An arginine in a loop between two helices dominates this site on the target, a bacteriocin immunity protein from Streptococcus. The binder is an antibody Fv, numbered sequentially along each chain. All structures here are modeled and all binding outcomes predicted from them, with nothing measured.

Target: MKVAEKEELYKYLSAAYNLPQEAFSEALREKILEVAGQLDKEENLYILAGHLSRFINAELTALTCRAPKELVQLAHYLQEVQNHYRYASLFPGKVK

Starting design: VH: EVQLVESGGGLVQPGRSLRLSCTASGFSITNNSMDWVRQAPGKGLEWVAEIRPKSHNYHTEYAESVKGRFTISRDDSKSIVYLQMNSLRTEDTALYYCTRNDLLKVGTKDVLAIHVWGKGTTVTVSS VL: DIQMTQSPSSVSASVGDRVTITCRASQSVYLSLNWYQQKPGKAPKLLIYKASNLASGVPSRFSGSGSGTDFTLTISSLQPEDFASYFCQQNFVAPLTFGGGTKVEME

Backbone model:
Amino acid sequence: MKVAEKEELYKYLSAAYNLPQEAFSEALREKILEVAGQLDKEENLYILAGHLSRFINAELTALTCRAPKELVQLAHYLQEVQNHYRYASLFPGKVK
Amino acid sequence: EVQLVESGGGLVQPGRSLRLSCTASGFSITNNSMDWVRQAPGKGLEWVAEIRPKSHNYHTEYAESVKGRFTISRDDSKSIVYLQMNSLRTEDTALYYCTRNDLLKVGTKDVLAIHVWGKGTTVTVSS
Amino acid sequence: DIQMTQSPSSVSASVGDRVTITCRASQSVYLSLNWYQQKPGKAPKLLIYKASNLASGVPSRFSGSGSGTDFTLTISSLQPEDFASYFCQQNFVAPLTFGGGTKVEME
């Protein structure tokens, strides 16, 4: 299980963001861009992963067609990061 | 009547090629995603390939077990889907189904799913 | 690739029995899970799509539930025409994958 790194997270964010405009909602696209812009400031990538994961999970639950591979890879990476940190109990009071 | 009829199956030696055809009748395939699904004798179902319609730039996807060896294509004017199968292996032995994806209702939205199936064409790869 | 693990591989049941078949995905497929019925010598038939939606013409004794990684197909009161094989299929991301199947056969 890999701990989140800024370079690795940025790779997944970029791959998803470069999908065609119609691949997923504008709301999720804006959130991906917001998270990418926060990478330089944020030392704890678990917080960014948790925030973005909520948007991705909503998008993937509502799908009407197959999910793009790049979005699935991003979602899976964020879940692995959150599972690692949840076990360590690093974020008290952040639930859901 | 909406029908999918597969043809082109047969007995071939390993390493050889076959081309399967799927002819649609009762509808035009122009607006549908089309898939191939196979079933080895006495076994379960295995998805093989998909080709999206022109509106999605004819995008294709393949199962890892066939990637690089099989090519899915379509001729919308003839309502035919093809599966070119090169470098055949014994594990490719199966009944090959052509399938049509439909948009199915979920509340106020439609979701894409494999819905219409042909009767299949048998491919046997044996030395 | 997302692996679909289906259980049991077979079940012996009588008409009127409640039959439950489970399907587990190796990672979340959210709600993008279909169920198919296949009788010997026939092509598969779509029963359930998007986890819980009955396809047209499917009797209400069939129901689907679950989300994420764990899904269930239930036949509330088995009828003679329900003796068949059942397959789950994740419809979430390519490559699409099927479960190994469950054969429902007469006791």
């Amino acid at each position: 299980m890999k701990v989140a790194e800024k370079e690795e997270l940025y790779k997944y964010l970029s791959a998803a963001y470069n999908l065609p405009q119609e691949a997923f909602s504008e709301a999720l696209r804006e959130k991906i861009l917001e998270v990418a812009g926060q990478l330089d400031k944020e030392e704890n990538l678990y917080i960014l992963a948790g925030h973005l994961s909520r948007f991705i999970n909503a998008e993937l639950t509502a799908l009407t067609c197959r999910a793009p591979k790049e979005l699935v890879q991003l979602a899976h990476y964020l879940q692995e990061v959150q599972n690692h940190y949840r076990y360590a109990s690093l974020f008290p009071g952040k639930v859901k | 009547e909406v029908q999918l009829v597969e043809s082109g199956g047969g007995l071939v030696q390993p390493g050889r090629s076959l081309r399967l055809s799927c002819t649609a009748s009762g509808f035009s395939i122009t607006n549908n995603s089309m898939d191939w699904v196979r079933q080895a004798p006495g076994k379960g179902l295995e998805w093989v390939a998909e080709i999206r319609p022109k509106s999605h730039n004819y995008h294709t996807e393949y199962a890892e077990s066939v990637k690089g060896r099989f090519t899915i294509s379509r001729d919308d004017s003839k309502s035919i889907v093809y599966l070119q199968m090169n470098s055949l292996r014994t594990e490719d032995t199966a009944l090959y189904y052509c399938t049509r994806n439909d948009l199915l209702k979920v509340g106020t939205k439609d979701v894409l799913a494999i819905h219409v199936w042909g009767k299949g064409t048998t491919v046997t790869v044996s030395s | 690739d997302i692996q679909m693990t289906q259980s049991p591989s077979s079940v012996s049941a009588s008409v009127g029995d409640r039959v439950t078949i489970t399907c587990r995905a190796s990672q979340s497929v959210y709600l993008s899970l279909n169920w198919y019925q296949q009788k010997p010598g026939k092509a598969p038939k779509l029963l359930i799509y998007k986890a819980s939606n009955l396809a047209s013409g499917v009797p209400s004794r069939f129901s689907g539930s679950g989300s994420g990684t764990d899904f269930t197909l239930t036949i509330s009161s088995l009828q003679p025409e329900d003796f068949a094989s059942y397959f789950c299929q994740q419809n979430f991301v390519a490559p699409l994958t099927f479960g190994g199947g469950t054969k429902v056969e007469m006791e």

That arginine, Arg66, starts with salt bridges to heavy-chain Asp35 and Glu50 and hydrogen bonds to heavy-chain Asn101 and light-chain Asn91. On either side, target Thr64 and Ala67 pair backbone to backbone with heavy-chain Leu112 and light-chain Phe92, respectively. The light chain also covers the flanking helices. This Fv is the first working design, against which candidates are compared.

Candidate 1, heavy-chain E50D, has its predicted affinity flagged as roughly flat. The shorter acid in CDR-H2 still forms a salt bridge with target Arg66, although light-chain Asn91 loses its hydrogen bond to that arginine. Keeping the charge appears to be enough here. The working design keeps Glu50.

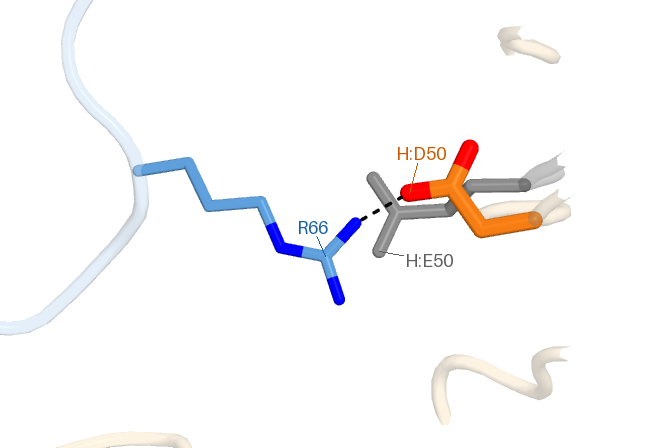
Heavy-chain E50D beside target Arg66, with the old side chain gray, the new one orange and the target blue. The close-ups each come from a single predicted structure, whose polar contacts are dashed; the description keeps to bonds found in a majority of the models.

Judged against the working design, candidate 2, light-chain N91K with F92W, confers greatly diminished predicted binding. In CDR-L3, Asn91 hydrogen-bonds to target Arg66, while Phe92 rests among target Leu60, Leu63, Ala67 and Val72. The variant has no reliable modeled pose. Lysine could repel the arginine and tryptophan could crowd the hydrophobic patch, but the two effects cannot be separated. Neither mutation is kept.

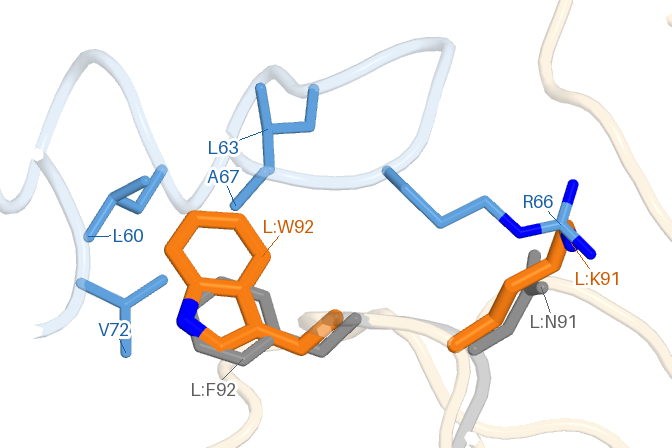
Light-chain N91K and F92W overlaid on the working design's pose, with target Leu60, Leu63, Arg66, Ala67 and Val72.

If candidate 3, heavy-chain E50D with light-chain V93T, were made, binding would be expected to suffer severely. Val93 in CDR-L3 lies against target Lys69 and Val72, and the variant cannot be placed with confidence. Since E50D alone is about neutral, suspicion falls on V93T or on the combination. Threonine may put a hydroxyl where a nonpolar surface fits better. Both are dropped.

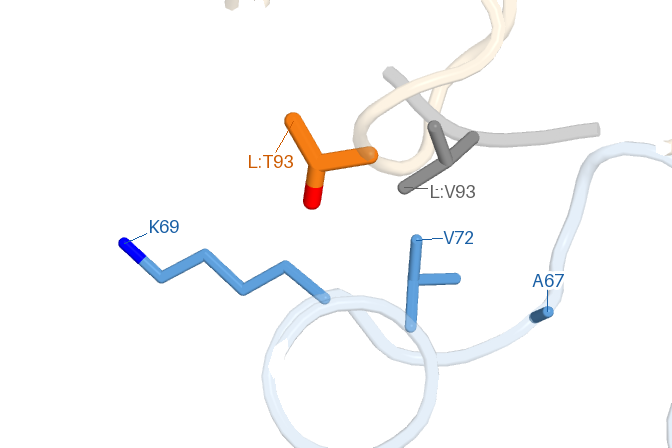
Light-chain V93T near target Ala67, Lys69 and Val72.

In candidate 4, heavy-chain L112Y with light-chain V93M, the predicted bond with the target is far weaker than in the working design. Leu112 in CDR-H3 holds the backbone of target Thr64 and leans on Arg66. Both replacements are larger, and methionine lacks valine's compact branching, but without a trustworthy pose the cause stays open. The pair is set aside.

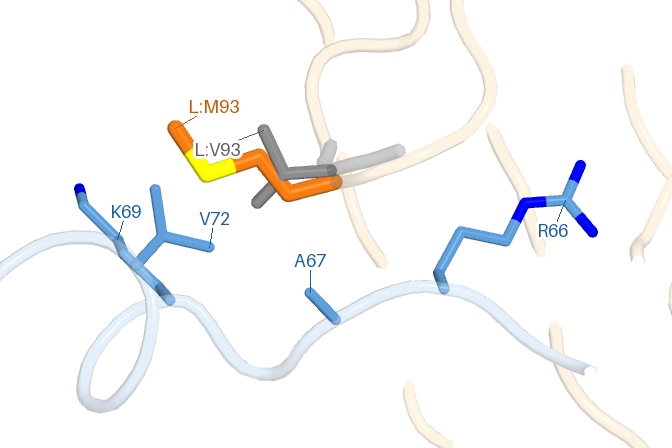
Light-chain V93M superimposed on the working design's pose, near target Arg66, Ala67, Lys69 and Val72.

Candidate 5, heavy-chain N101H, has its predicted affinity flagged as sharply down. Asn101 in CDR-H3 hydrogen-bonds to target Arg66, and with histidine no dependable complex emerges. The loss belongs to this single mutation, plausibly because a ring fits poorly where a small amide meets the closely surrounded arginine. Asn101 stays.

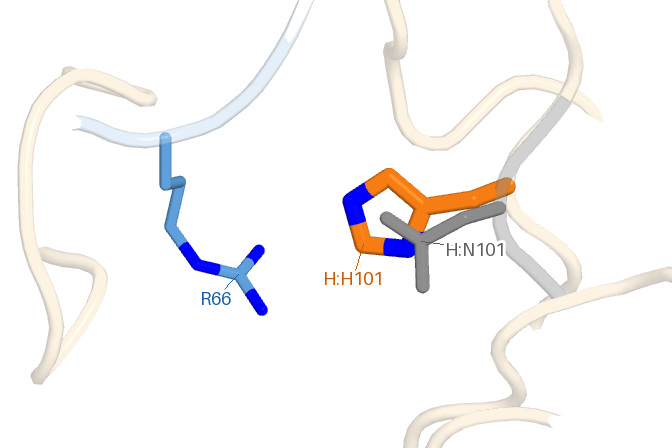
Heavy-chain N101H beside target Arg66.

Relative to the working design, candidate 6, heavy-chain D110N with light-chain Y30G, gives much poorer computed binding. Asp110 in CDR-H3 only grazes target Thr64, whereas Tyr30 in CDR-L1 covers target Asn57, Leu60 and Thr61 and hydrogen-bonds to Asn57. Removing that ring looks the likelier cause, though the pose is uncertain and neither mutation is isolated. Both are discarded.

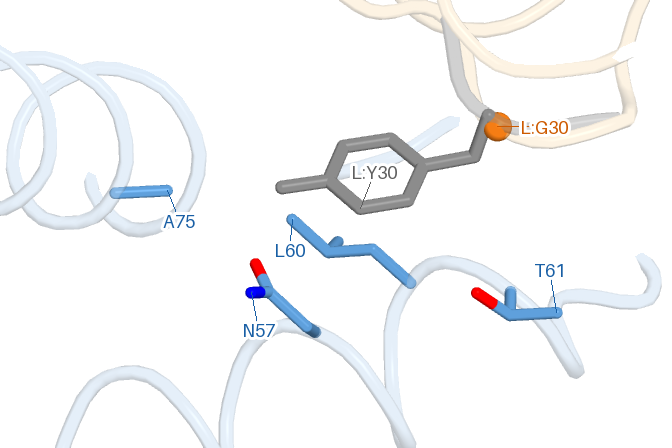
Light-chain Y30G laid over the working design's pose, with target Asn57, Leu60, Thr61 and Ala75.

Were candidate 7 made, with heavy-chain L112W and light-chain F92Y, binding is predicted to be badly compromised. Both positions form backbone hydrogen bonds to the target loop, and both gain bulk. Crowding could disturb that pairing, but the modeled complex is too uncertain to show it. The working design is unchanged.

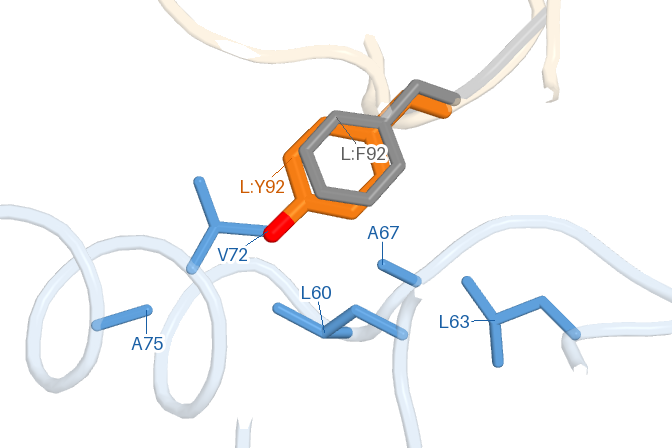
Light-chain F92Y overlaid on the working design's pose, among target Leu60, Leu63, Ala67 and Val72.

In candidate 8, light-chain Y30F with F92L, the modeled association is stronger than in the working design. Phe30 still touches target Asn57 and Leu60 but gives up the hydrogen bond and the Thr61 contact. Leu92 keeps the backbone bond to target Ala67 and the packing against Ala67 and Val72, while letting go of Leu60 and Leu63. Elsewhere, light-chain Gln27 now meets and hydrogen-bonds to target His76, and heavy-chain Glu50 adds packing against Arg66. The smaller leucine may let the light chain settle differently, although credit belongs to the pair. Both mutations enter the working design.

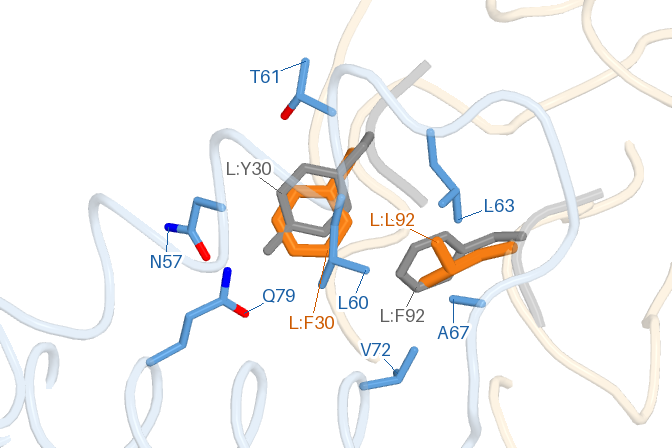
Light-chain Y30F and F92L with target Asn57, Leu60, Thr61, Leu63, Ala67 and Val72.

Candidate 9, heavy-chain N101W with light-chain L92M, has its predicted affinity flagged as far down. No credible pose shows what becomes of the hydrogen bonds to target Arg66 and Ala67. Tryptophan at 101 may repeat the trouble seen with histidine, though a cost from the more flexible methionine cannot be excluded. Neither is carried forward.

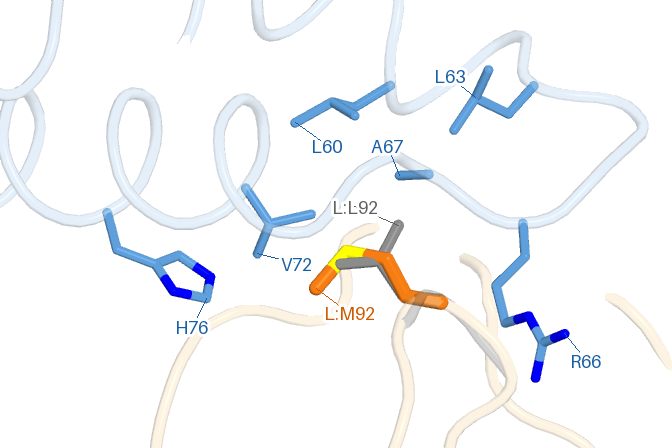
Light-chain L92M among target Leu60, Leu63, Arg66, Ala67 and Val72.

Judged against the working design, candidate 10, light-chain A94D, confers improved predicted binding. Ala94 in CDR-L3 merely brushes target Lys69, while Asp94 makes a salt bridge with Arg66. Heavy-chain Leu112 also gains contact with target Cys65, and light-chain Leu92 loses its packing against Ala67. A third carboxylate around the positively charged arginine is the likely source of the gain. Asp94 joins the working design.

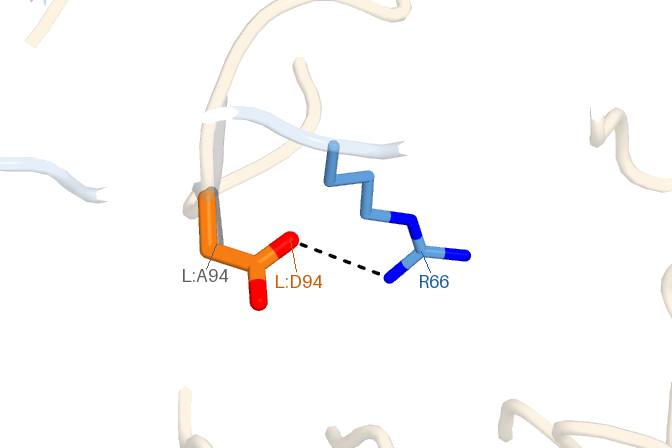
Light-chain A94D beside target Arg66.

If candidate 11, light-chain K50Q, were made, binding would be expected to fall steeply. Lys50 in CDR-L2 donates hydrogen bonds to the backbone of target Thr61 and Leu63, whereas glutamine scarcely reaches Thr61. The backbone bond from heavy-chain Leu112 to target Thr64 also goes, as does the contact of light-chain Leu31 with Thr61. A new contact between heavy-chain Leu103 and Thr64 does not compensate. A long, positive side chain suits the exposed carbonyls at the end of a helix, and here it probably steadies neighboring contacts too. Lys50 is retained.

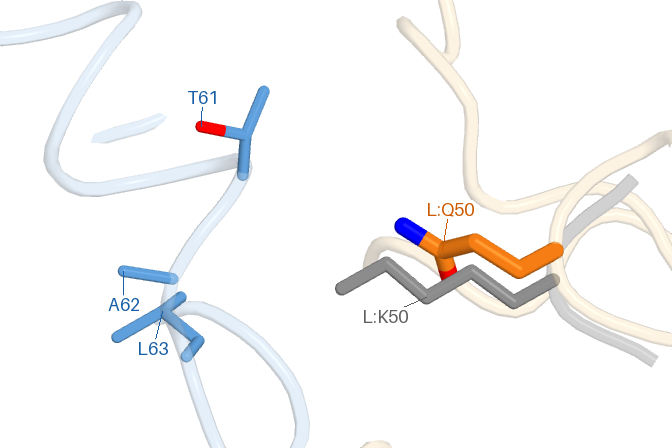
Light-chain K50Q near target Thr61, Ala62 and Leu63.

In candidate 12, heavy-chain S33W with light-chain F30Y, the predicted hold on the target is stronger than in the working design. Ser33 in CDR-H1 has no consistent contact, while tryptophan spreads against target Cys65 and Arg66, a good use of a broad aromatic face. Tyr30 restores the hydrogen bond to target Asn57, and light-chain Leu92 regains its packing against Ala67. Either mutation or both could account for the gain, and both pass into the working design.

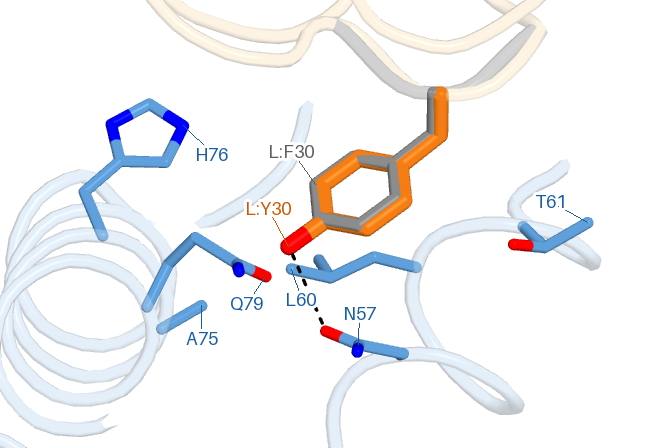
Light-chain F30Y with target Asn57, Leu60, Thr61 and His76.

Candidate 13, heavy-chain L112Y with light-chain Q27Y, has its predicted affinity flagged as about level. Tyr112 preserves the backbone bond to target Thr64 and the Cys65 contact. Tyr27 in CDR-L1 stays against target His76 but hydrogen-bonds to Glu80 instead, and light-chain Leu92 loses its Ala67 packing. Tyrosine is thus tolerated at 112 in this setting, which hints that V93M was the problem in candidate 4, although the backgrounds differ. Neither mutation is adopted.

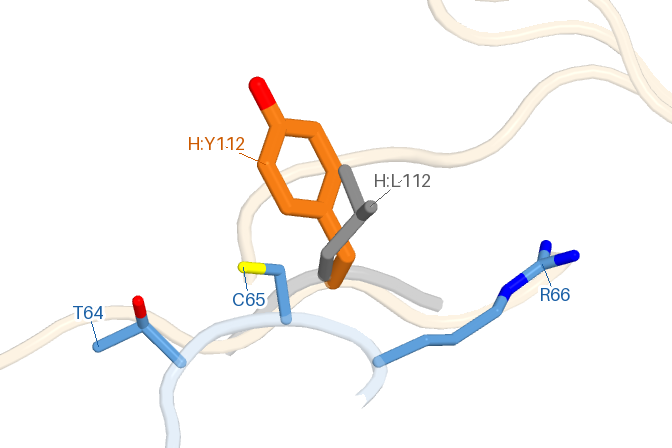
Heavy-chain L112Y alongside target Thr64, Cys65 and Arg66.

Compared with the working design, candidate 14, heavy-chain N101Q with light-chain Y30L, confers diminished computed binding. Gln101 still hydrogen-bonds to target Arg66, and Leu30 touches Asn57 and Leu60 without tyrosine's hydrogen bond. Heavy-chain Asp35 loses its salt bridge, light-chain Leu31 its Thr61 contact, and light-chain Lys50 its bond to Leu63, while heavy-chain Asp110 gains a backbone hydrogen bond to Thr64. The longer amide may nudge the arginine, but the lost ring could matter as well. Both are dropped.

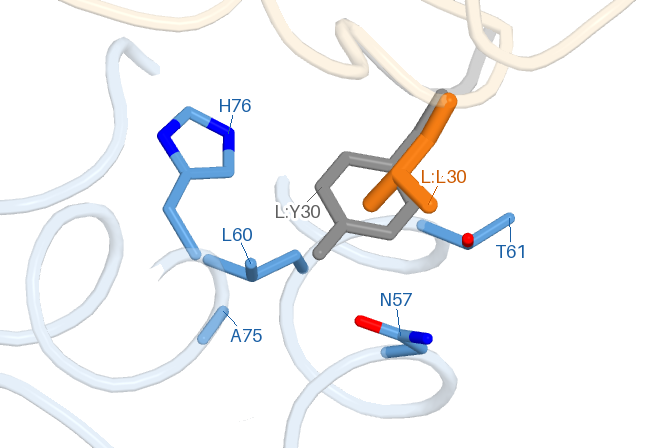
Light-chain Y30L near target Asn57, Leu60 and Thr61.

Were candidate 15 made, with heavy-chain L112P and light-chain D94A, binding would be expected to weaken. Proline keeps the contact with target Cys65 but loses the Thr64 backbone bond, consistent with its rigid ring and missing amide hydrogen. Ala94 gives up the Arg66 salt bridge and only skims Lys69. The heavy-chain Asp35 bridge disappears too, though heavy-chain Lys109 gains contact with Thr64. Each mutation plausibly costs something, and neither is kept.

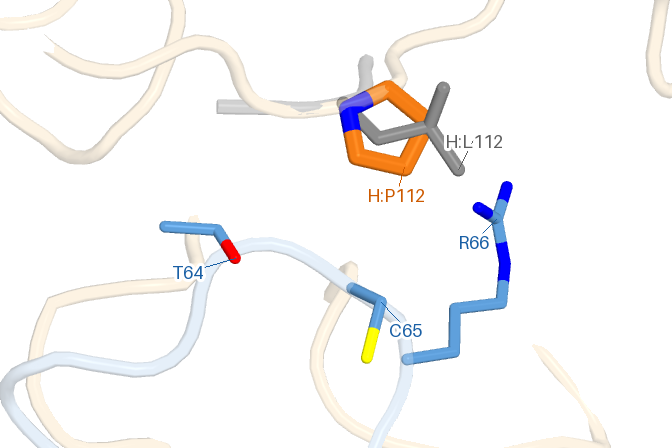
Heavy-chain L112P alongside target Thr64, Cys65 and Arg66.

The best design overall is candidate 12, which differs from the start by heavy-chain S33W and light-chain F92L and A94D. Its predicted binding is far better than the start's, and its interface is modeled with confidence.

Final design: VH: EVQLVESGGGLVQPGRSLRLSCTASGFSITNNWMDWVRQAPGKGLEWVAEIRPKSHNYHTEYAESVKGRFTISRDDSKSIVYLQMNSLRTEDTALYYCTRNDLLKVGTKDVLAIHVWGKGTTVTVSS VL: DIQMTQSPSSVSASVGDRVTITCRASQSVYLSLNWYQQKPGKAPKLLIYKASNLASGVPSRFSGSGSGTDFTLTISSLQPEDFASYFCQQNLVDPLTFGGGTKVEME

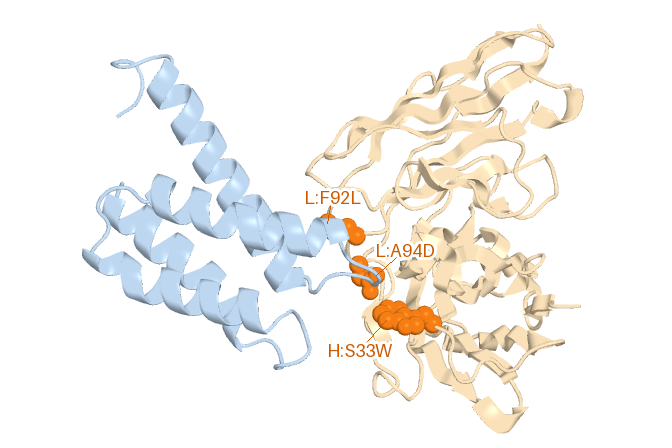
The whole final complex, with the target pale blue, the binder pale orange and side chains that differ from the start as orange spheres.

The predictions favor a binder that encloses target Arg66 with acids at heavy-chain 35 and 50 and light-chain 94, plus a small amide at heavy-chain 101. They also favor gripping the nearby target backbone through the light-chain Lys50 side chain and the backbones of heavy-chain 112 and light-chain 92. Around this core, the preferred combination has tryptophan at heavy-chain 33, tyrosine at light-chain 30, and compact aliphatic residues at light-chain 92 and 93, though that evidence comes from paired mutations.

The clearest things to avoid are a ring at heavy-chain 101 and a shorter, neutral replacement for light-chain Lys50. More tentatively, the predictions disfavor positive charge beside Arg66, proline at heavy-chain 112 and, in the light chain, larger aromatics at 92, polar or longer side chains at 93, and loss of the ring at 30.